Our starting design is a nanobody modelled against bacterial holo-[acyl-carrier-protein] synthase. Every structure and binding outcome here is computed, not measured.

Target sequence: MICGLGIDLVEISRIEQMLARWPERFVQRVFTPEEIALCESRGNRAAAFAARFAAKEAFSKALGTGVDKNFSWKDFAVHNHENGRPQPALSSRLAKRLQGTAVHVSLSHSDHYATAVVILEKTAWKI

Starting nanobody: QVQLQESGGGLVQPGGSLRLSCAASGTDFVLFYMGWYRQAPGKERELVASITSAGSIKYAESVEGRFTISRDNVKNTLYLQMNSLKPEDTAMYYCRDLIFGSWGQGTQVTVSS

Predicted starting complex, target first:
């Protein structure tokens, strides 16, 4: 049963400006070390960061909370499987909260925009 | 470091209007995820309205239809237009940078009759 859905669209140029203005503070505030290593390895690092920023926003929408005072940017991350497919990663706090819930993520970008979709799906329950 | 300064609070009668402003110094506001919060006496701070870097807006249910968040990228200023004010809107109002988590000092809004 789908219990949450979020989508977000991010201008890559805004992420470029954040990276240029606060190259350390923005990156270390928002992204996990694993995400940083992955994005820095890409030819278009700004697009890689933008897609993951969009994924974090999409996740907060899927939860229904949005960005509130209890939101932590690093609670939801997007890593890669060894085959290169995106892999959602949850903090311990969110993993406990979302026990029994599968998280799905998909990323895409054009020259100017990055987008992400997040689906929360409860596993089947016995009565 | 982003420094935030709120203004525009005051005493107003029920049904009245106020416009709050939040000025940032030393930075470009357009790049930030911004929000207005409020704290009534004895309560926790609560989100009132937010605007994402892409311009998407969210309101608390209690203020939707009455409050409008906006920003002026040229003046580097965030606004909260508050219409149809009610006594329960009485609170200290804060603006916040939602990327880095910085807070302003706050401006008091008192709705009293």

Numbering runs sequentially along each chain, without an antibody scheme. In the binder's CDR3 loop, Ile99 and Phe100 cover a largely hydrophobic target patch including Met18, Trp22, Phe26, Phe53 and Trp73. In CDR1, Phe32 meets target Met18 and Tyr33 lies against target Glu57, while CDR2's Ser53 makes a backbone hydrogen bond with target Arg14. This is our first reference, and any variant that beats the reference replaces it.

Would you expect asparagine in place of Gly101 to destabilise the complex? No, stability likely stays about the same, so glycine remains. Either CDR3 residue only grazes target Arg29, and contacts elsewhere rearrange without apparent benefit.

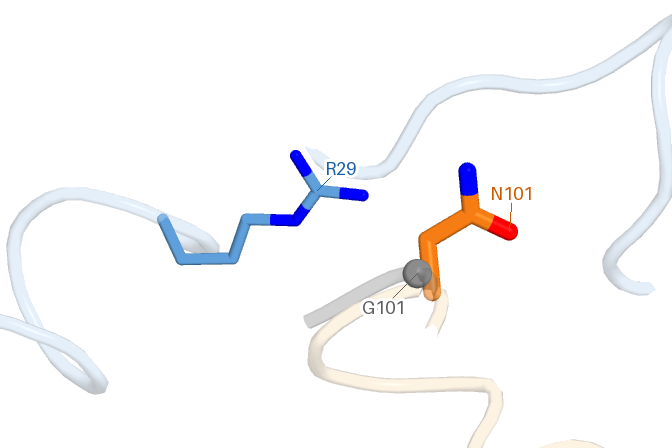
Asparagine in place of Gly101 near target Arg29, with the old residue gray, the new orange and the target blue. Only one of the repeated predictions is pictured each time, with dashes for its possible hydrogen bonds; some don't hold up in repeat predictions, and the text doesn't count them.

Arginine in place of Tyr33, asparagine in place of Ser53 and serine in place of Ala54 would impair recognition. True? Not true; predicted recognition improves, and this becomes the reference. Arg33 forms a salt bridge with target Glu57, where tyrosine only packed. Ser54 adds hydrogen bonds to target Asp8 and Lys61, while position 53 loses its bond to target Arg14. This variant alone cannot apportion the credit.

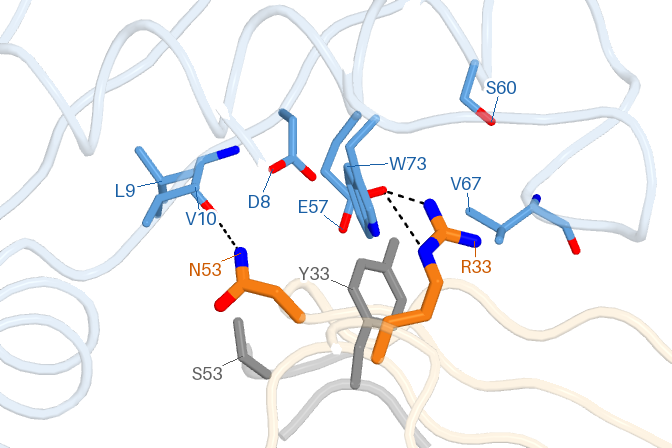
Arginine and asparagine in place of Tyr33 and Ser53, with target Asp8, Glu57 and Trp73.

Would methionine in place of Phe32 improve our hit? Yes, a predicted improvement, which we keep. In the reference, phenylalanine rests against target Arg14, Ile15, Met18 and Phe53; methionine just brushes Met18. But the pose shifts, bringing binder Asp28 and Leu31 against target Arg14, the aspartate in a salt bridge. Removing the rigid ring may let CDR1 settle better.

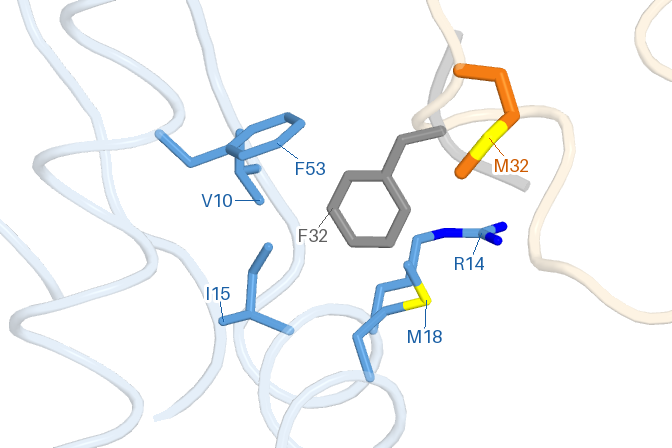
Methionine in place of Phe32, with target Arg14, Ile15, Met18 and Phe53.

True or false: glutamine in place of Asp28, aspartate in place of Ser54 and proline in place of Ile99 would favor binding? False; predicted binding is far worse, with no reliable pose. Plausible causes include losing the salt bridge to target Arg14, putting negative charge near target Asp8, and constraining the CDR3 backbone that bonds to target Arg29.

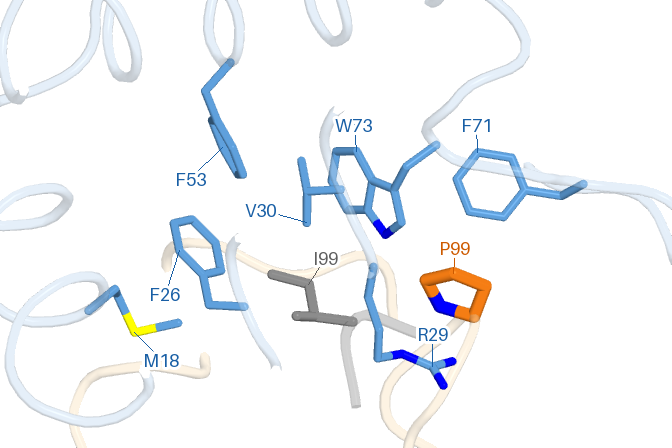
Proline in place of Ile99, laid onto the earlier pose near target Phe26, Arg29 and Trp73.

Should tryptophan in place of Thr27 destabilise the complex? Yes, it is likely much less stable. This CDR1 position now packs against target Met18 and Trp22, which threonine hardly reaches. However, binder Arg33 loses target Phe71 and Trp73, and binder Lys58 loses target Gly66. Accommodating the large ring seems to cost more elsewhere than it earns locally.

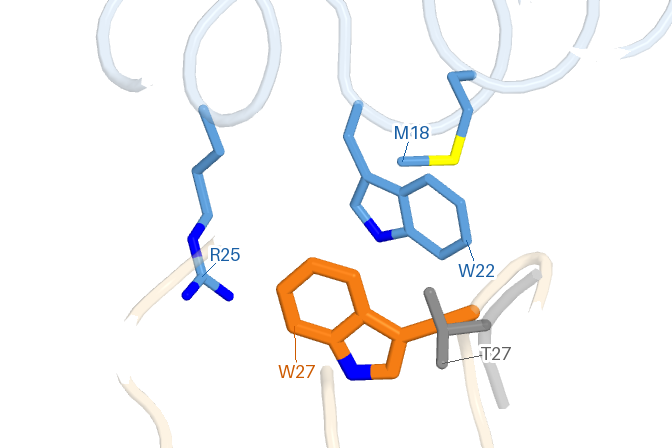
Tryptophan in place of Thr27, with target Met18, Trp22 and Arg25.

Tyrosine in place of Ser50, asparagine in place of Thr52 and tryptophan in place of Ile99 would impair recognition. True? True, predicted recognition falls sharply, and no dependable pose emerges. Ile99 normally nestles among target Phe26, Phe53 and Trp73, where tryptophan may be too bulky. The larger CDR2 residues could also crowd target Val67 and Glu57.

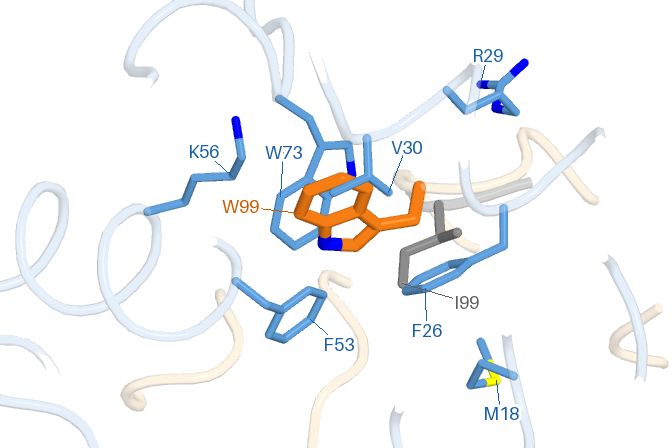
Tryptophan in place of Ile99, laid onto the earlier pose near target Phe26, Phe53 and Trp73.

Would we gain from asparagine in place of Lys58, alanine in place of Leu98 and valine in place of Ile99? No, a large setback is predicted. Position 58 gives up packing against target Gly66 and Val67, position 98 switches its backbone bond from target Trp73 to Arg29, and Val99 loses target Phe53. Together, the shorter side chains probably leave the interface underfilled.

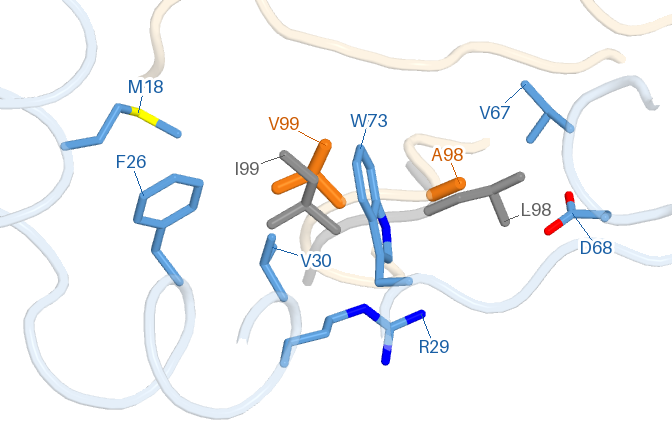
Valine and alanine in place of Ile99 and Leu98, with target Phe26, Arg29 and Trp73.

True or false: isoleucine in place of binder Val30, valine in place of Leu98 and histidine in place of Ile99 would favor binding? False; computed binding is strongly disfavored, and the pose is uncertain. Polar histidine may suit the aromatic patch poorly, though the other edits could disturb contacts with target Arg14 and Trp73.

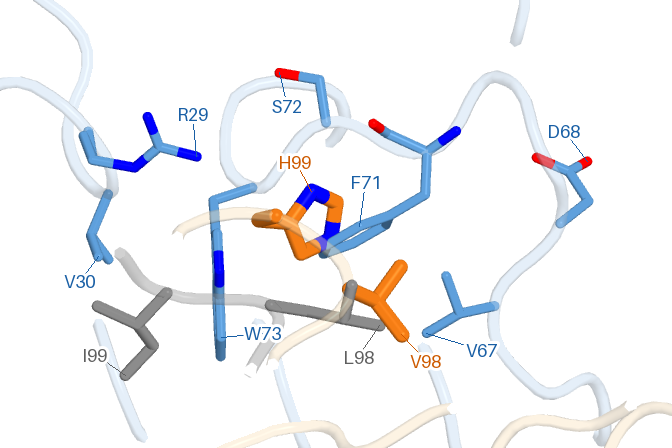
Histidine and valine in place of Ile99 and Leu98, laid onto the earlier pose near target Arg29 and Trp73.

Would you expect proline in place of Thr27, glycine in place of Ser56 and methionine in place of Leu98 to destabilise the complex? Yes, it is likely destabilised. Met98 preserves the backbone bond to target Trp73, Gly56 loses a faint contact with target Lys61, and Pro27 skims target Arg21. Binder Asp28 moves its salt bridge from target Arg14 to Arg21, perhaps a poorer seating for CDR1.

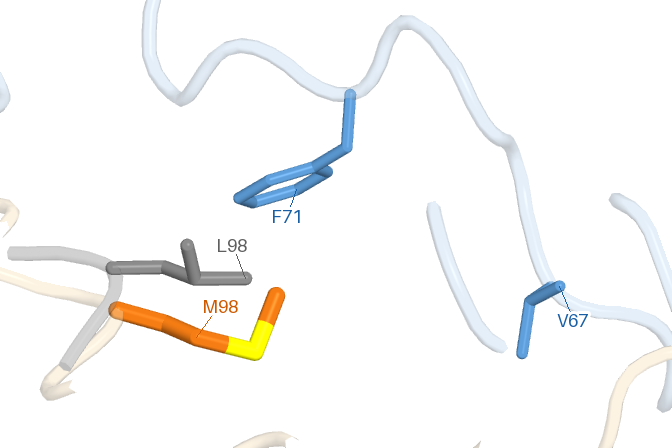
Methionine in place of Leu98, with target Val67 and Phe71.

Glutamine in place of Ser56, tyrosine in place of Phe100 and asparagine in place of Gly101 would impair recognition. True? True, modelled recognition is far poorer, without a trustworthy pose. Asn101 was neutral earlier, so suspicion falls on the others. Tyrosine adds a hydroxyl to a ring lodged among target Met18, Trp22, Arg25 and Phe26, while glutamine adds bulk near target Lys61.

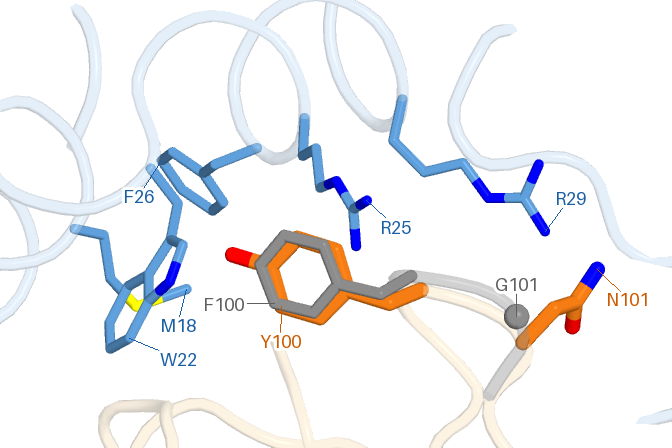
Tyrosine and asparagine in place of Phe100 and Gly101, with target Trp22, Phe26 and Arg29.

Would glutamate in place of Leu31 improve our hit? No, it is a major predicted setback. Glutamate forms a salt bridge with target Arg14, but binder Asp28 loses its own, and leucine's packing against target Ile15, Met18 and Phe53 disappears. CDR1 apparently sacrifices a hydrophobic anchor merely to exchange one ion pair for another.

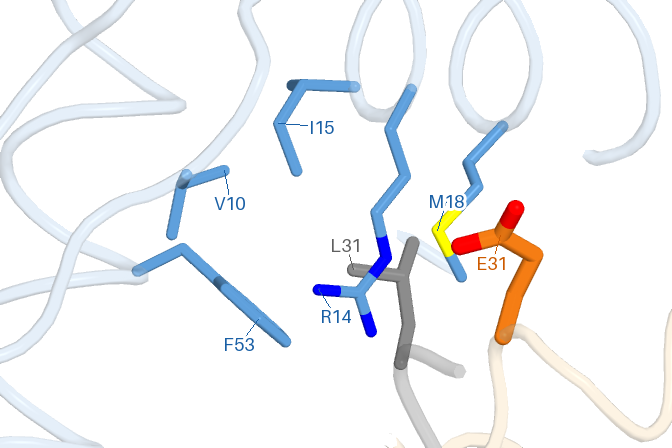
Glutamate in place of Leu31, with target Arg14, Ile15, Met18 and Phe53.

True or false: restoring tyrosine in place of Arg33 would favor binding? False; predicted binding weakens. Tyrosine leans on target Phe53 but forfeits the salt bridge to Glu57, the hydrogen bond to Ser60 and packing against Phe71 and Trp73. The pose also shifts. This isolated reversal suggests that arginine's charge and reach matter.

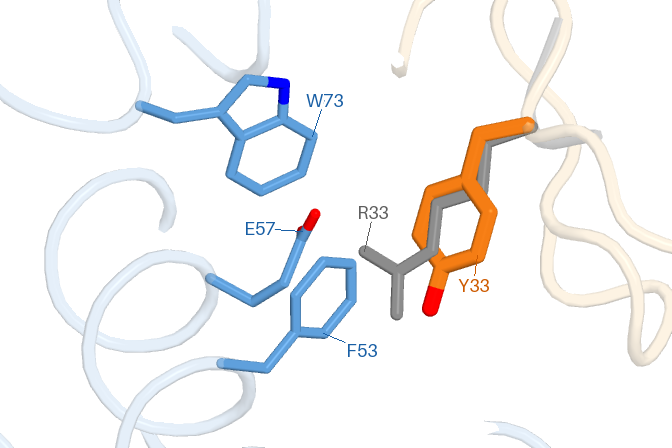
Tyrosine in place of Arg33 near target Phe53, Glu57 and Trp73, with the old binder laid onto the new pose.

Should threonine in place of Asp28, serine in place of Arg33 and isoleucine in place of Leu98 destabilise the complex? Yes, it is likely severely destabilised. There is no reliable pose to inspect, but removing the charged partners of both target Arg14 and Glu57 is a reasonable explanation.

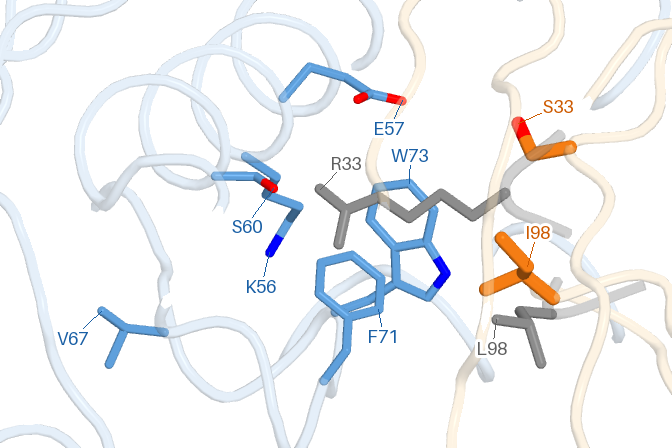
Serine and isoleucine in place of Arg33 and Leu98, with target Glu57, Ser60 and Trp73.

Isoleucine in place of Tyr59 would impair recognition. True? Not true; recognition is predicted to improve, and the edit joins the reference. Tyrosine has no lasting target contact, whereas Ile59 makes a backbone-to-backbone hydrogen bond with target Thr65, and binder Ala60 meets target Val67. The branched side chain may help by positioning the CDR2 backbone.

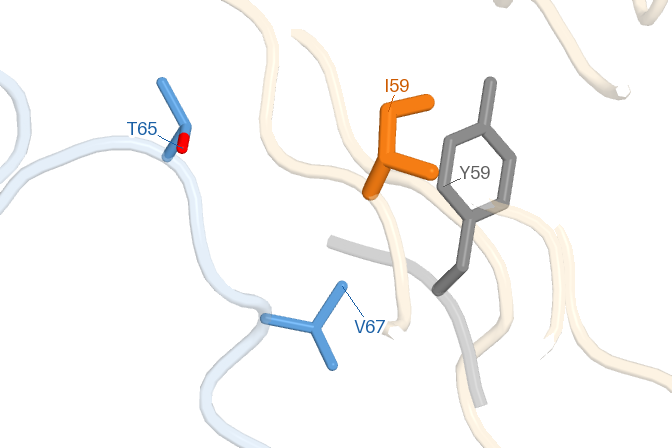
Isoleucine in place of Tyr59, with target Thr65 and Val67.

Would tryptophan in place of Asp28 give us a better hit? No, a setback is predicted. The ring finds target Trp22, but the salt bridge to target Arg14 goes, as does binder Leu31's packing against target Phe53. Charge pairing seems more useful here than aromatic surface.

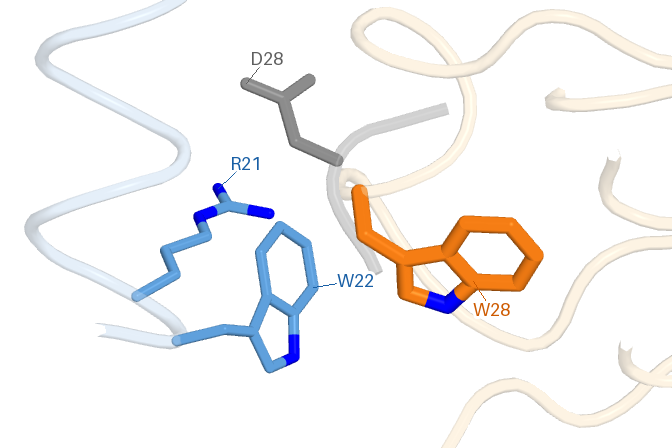
Tryptophan in place of Asp28 near target Arg21 and Trp22, with the old binder laid onto the new pose.

True or false: restoring serine in place of Asn53 would favor binding? False; expected binding is far weaker. Asparagine hydrogen-bonds to target Asp8 and lies against target Glu57; serine does neither, probably because it is too short. Binder Arg33 also loses its bond to target Ser60, suggesting that Asn53 supports a wider polar network.

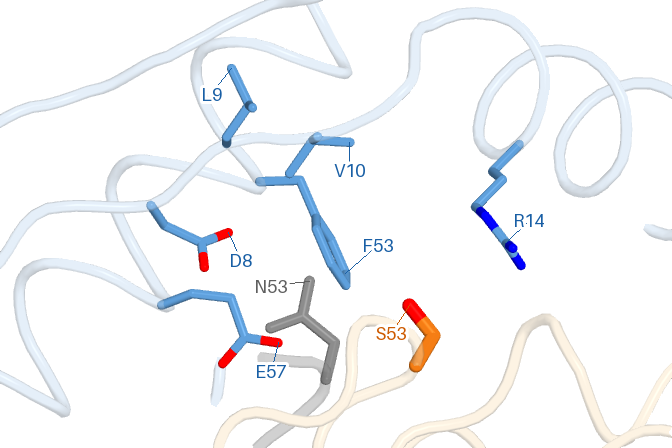
Serine in place of Asn53, with target Asp8, Arg14 and Glu57.

Would you expect isoleucine in place of Thr27, alanine in place of Thr52 and asparagine in place of Ser54 to destabilise the complex? No, it is likely stabilised, and all three edits stay. Ile27 only grazes target Trp22, and Ala52 largely gives up target Glu57. Asn54 keeps serine's hydrogen bond to target Asp8 and adds packing there, but drops the bond to target Lys61. Binder Lys58 gains a hydrogen bond to target Ser60. These gains may outweigh the losses, though no single edit can claim credit.

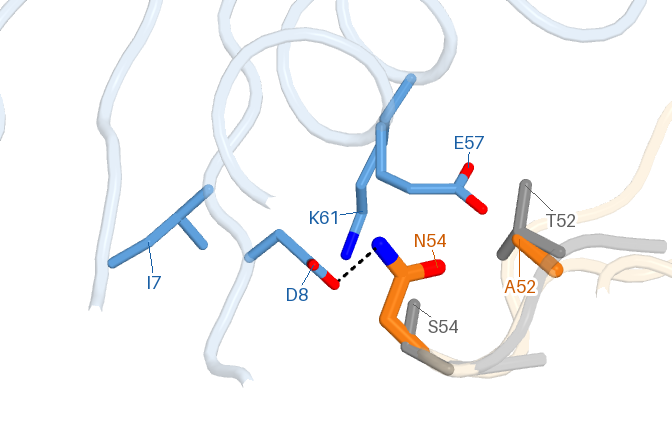
Asparagine and alanine in place of Ser54 and Thr52, with target Asp8, Glu57 and Lys61.

That variant is the best overall, predicted to be far better than the start, with a confidently modelled interface.

Final nanobody: QVQLQESGGGLVQPGGSLRLSCAASGIDFVLMRMGWYRQAPGKERELVASIANNGSIKIAESVEGRFTISRDNVKNTLYLQMNSLKPEDTAMYYCRDLIFGSWGQGTQVTVSS

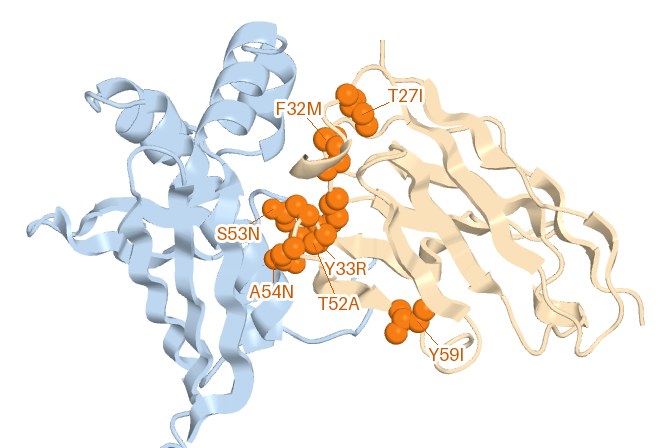
The final complex, with the target pale blue, the binder pale orange and side chains that differ from the start as orange spheres.

So what does this target want? The predictions favor closely fitted hydrophobic side chains at binder Leu31, Ile99 and Phe100, against the target patch around Met18, Phe26, Phe53 and Trp73. Around these, they favor an acid at binder position 28 for target Arg14, arginine at 33 for target Glu57, and neutral hydrogen-bond donors at 53 and 54 for target Asp8, especially asparagine at 53. Binder Lys58 and the Ile59 backbone hold the target loop around Thr65, and methionine is preferred to phenylalanine at binder position 32.

The predictions argue against tryptophan at binder position 27 or 28, an acid at 31, and surrendering either salt bridge. Every variant altering Leu98, Ile99 or Phe100 also fares worse, although always alongside other edits. Throughout, weigh each new contact against those it displaces.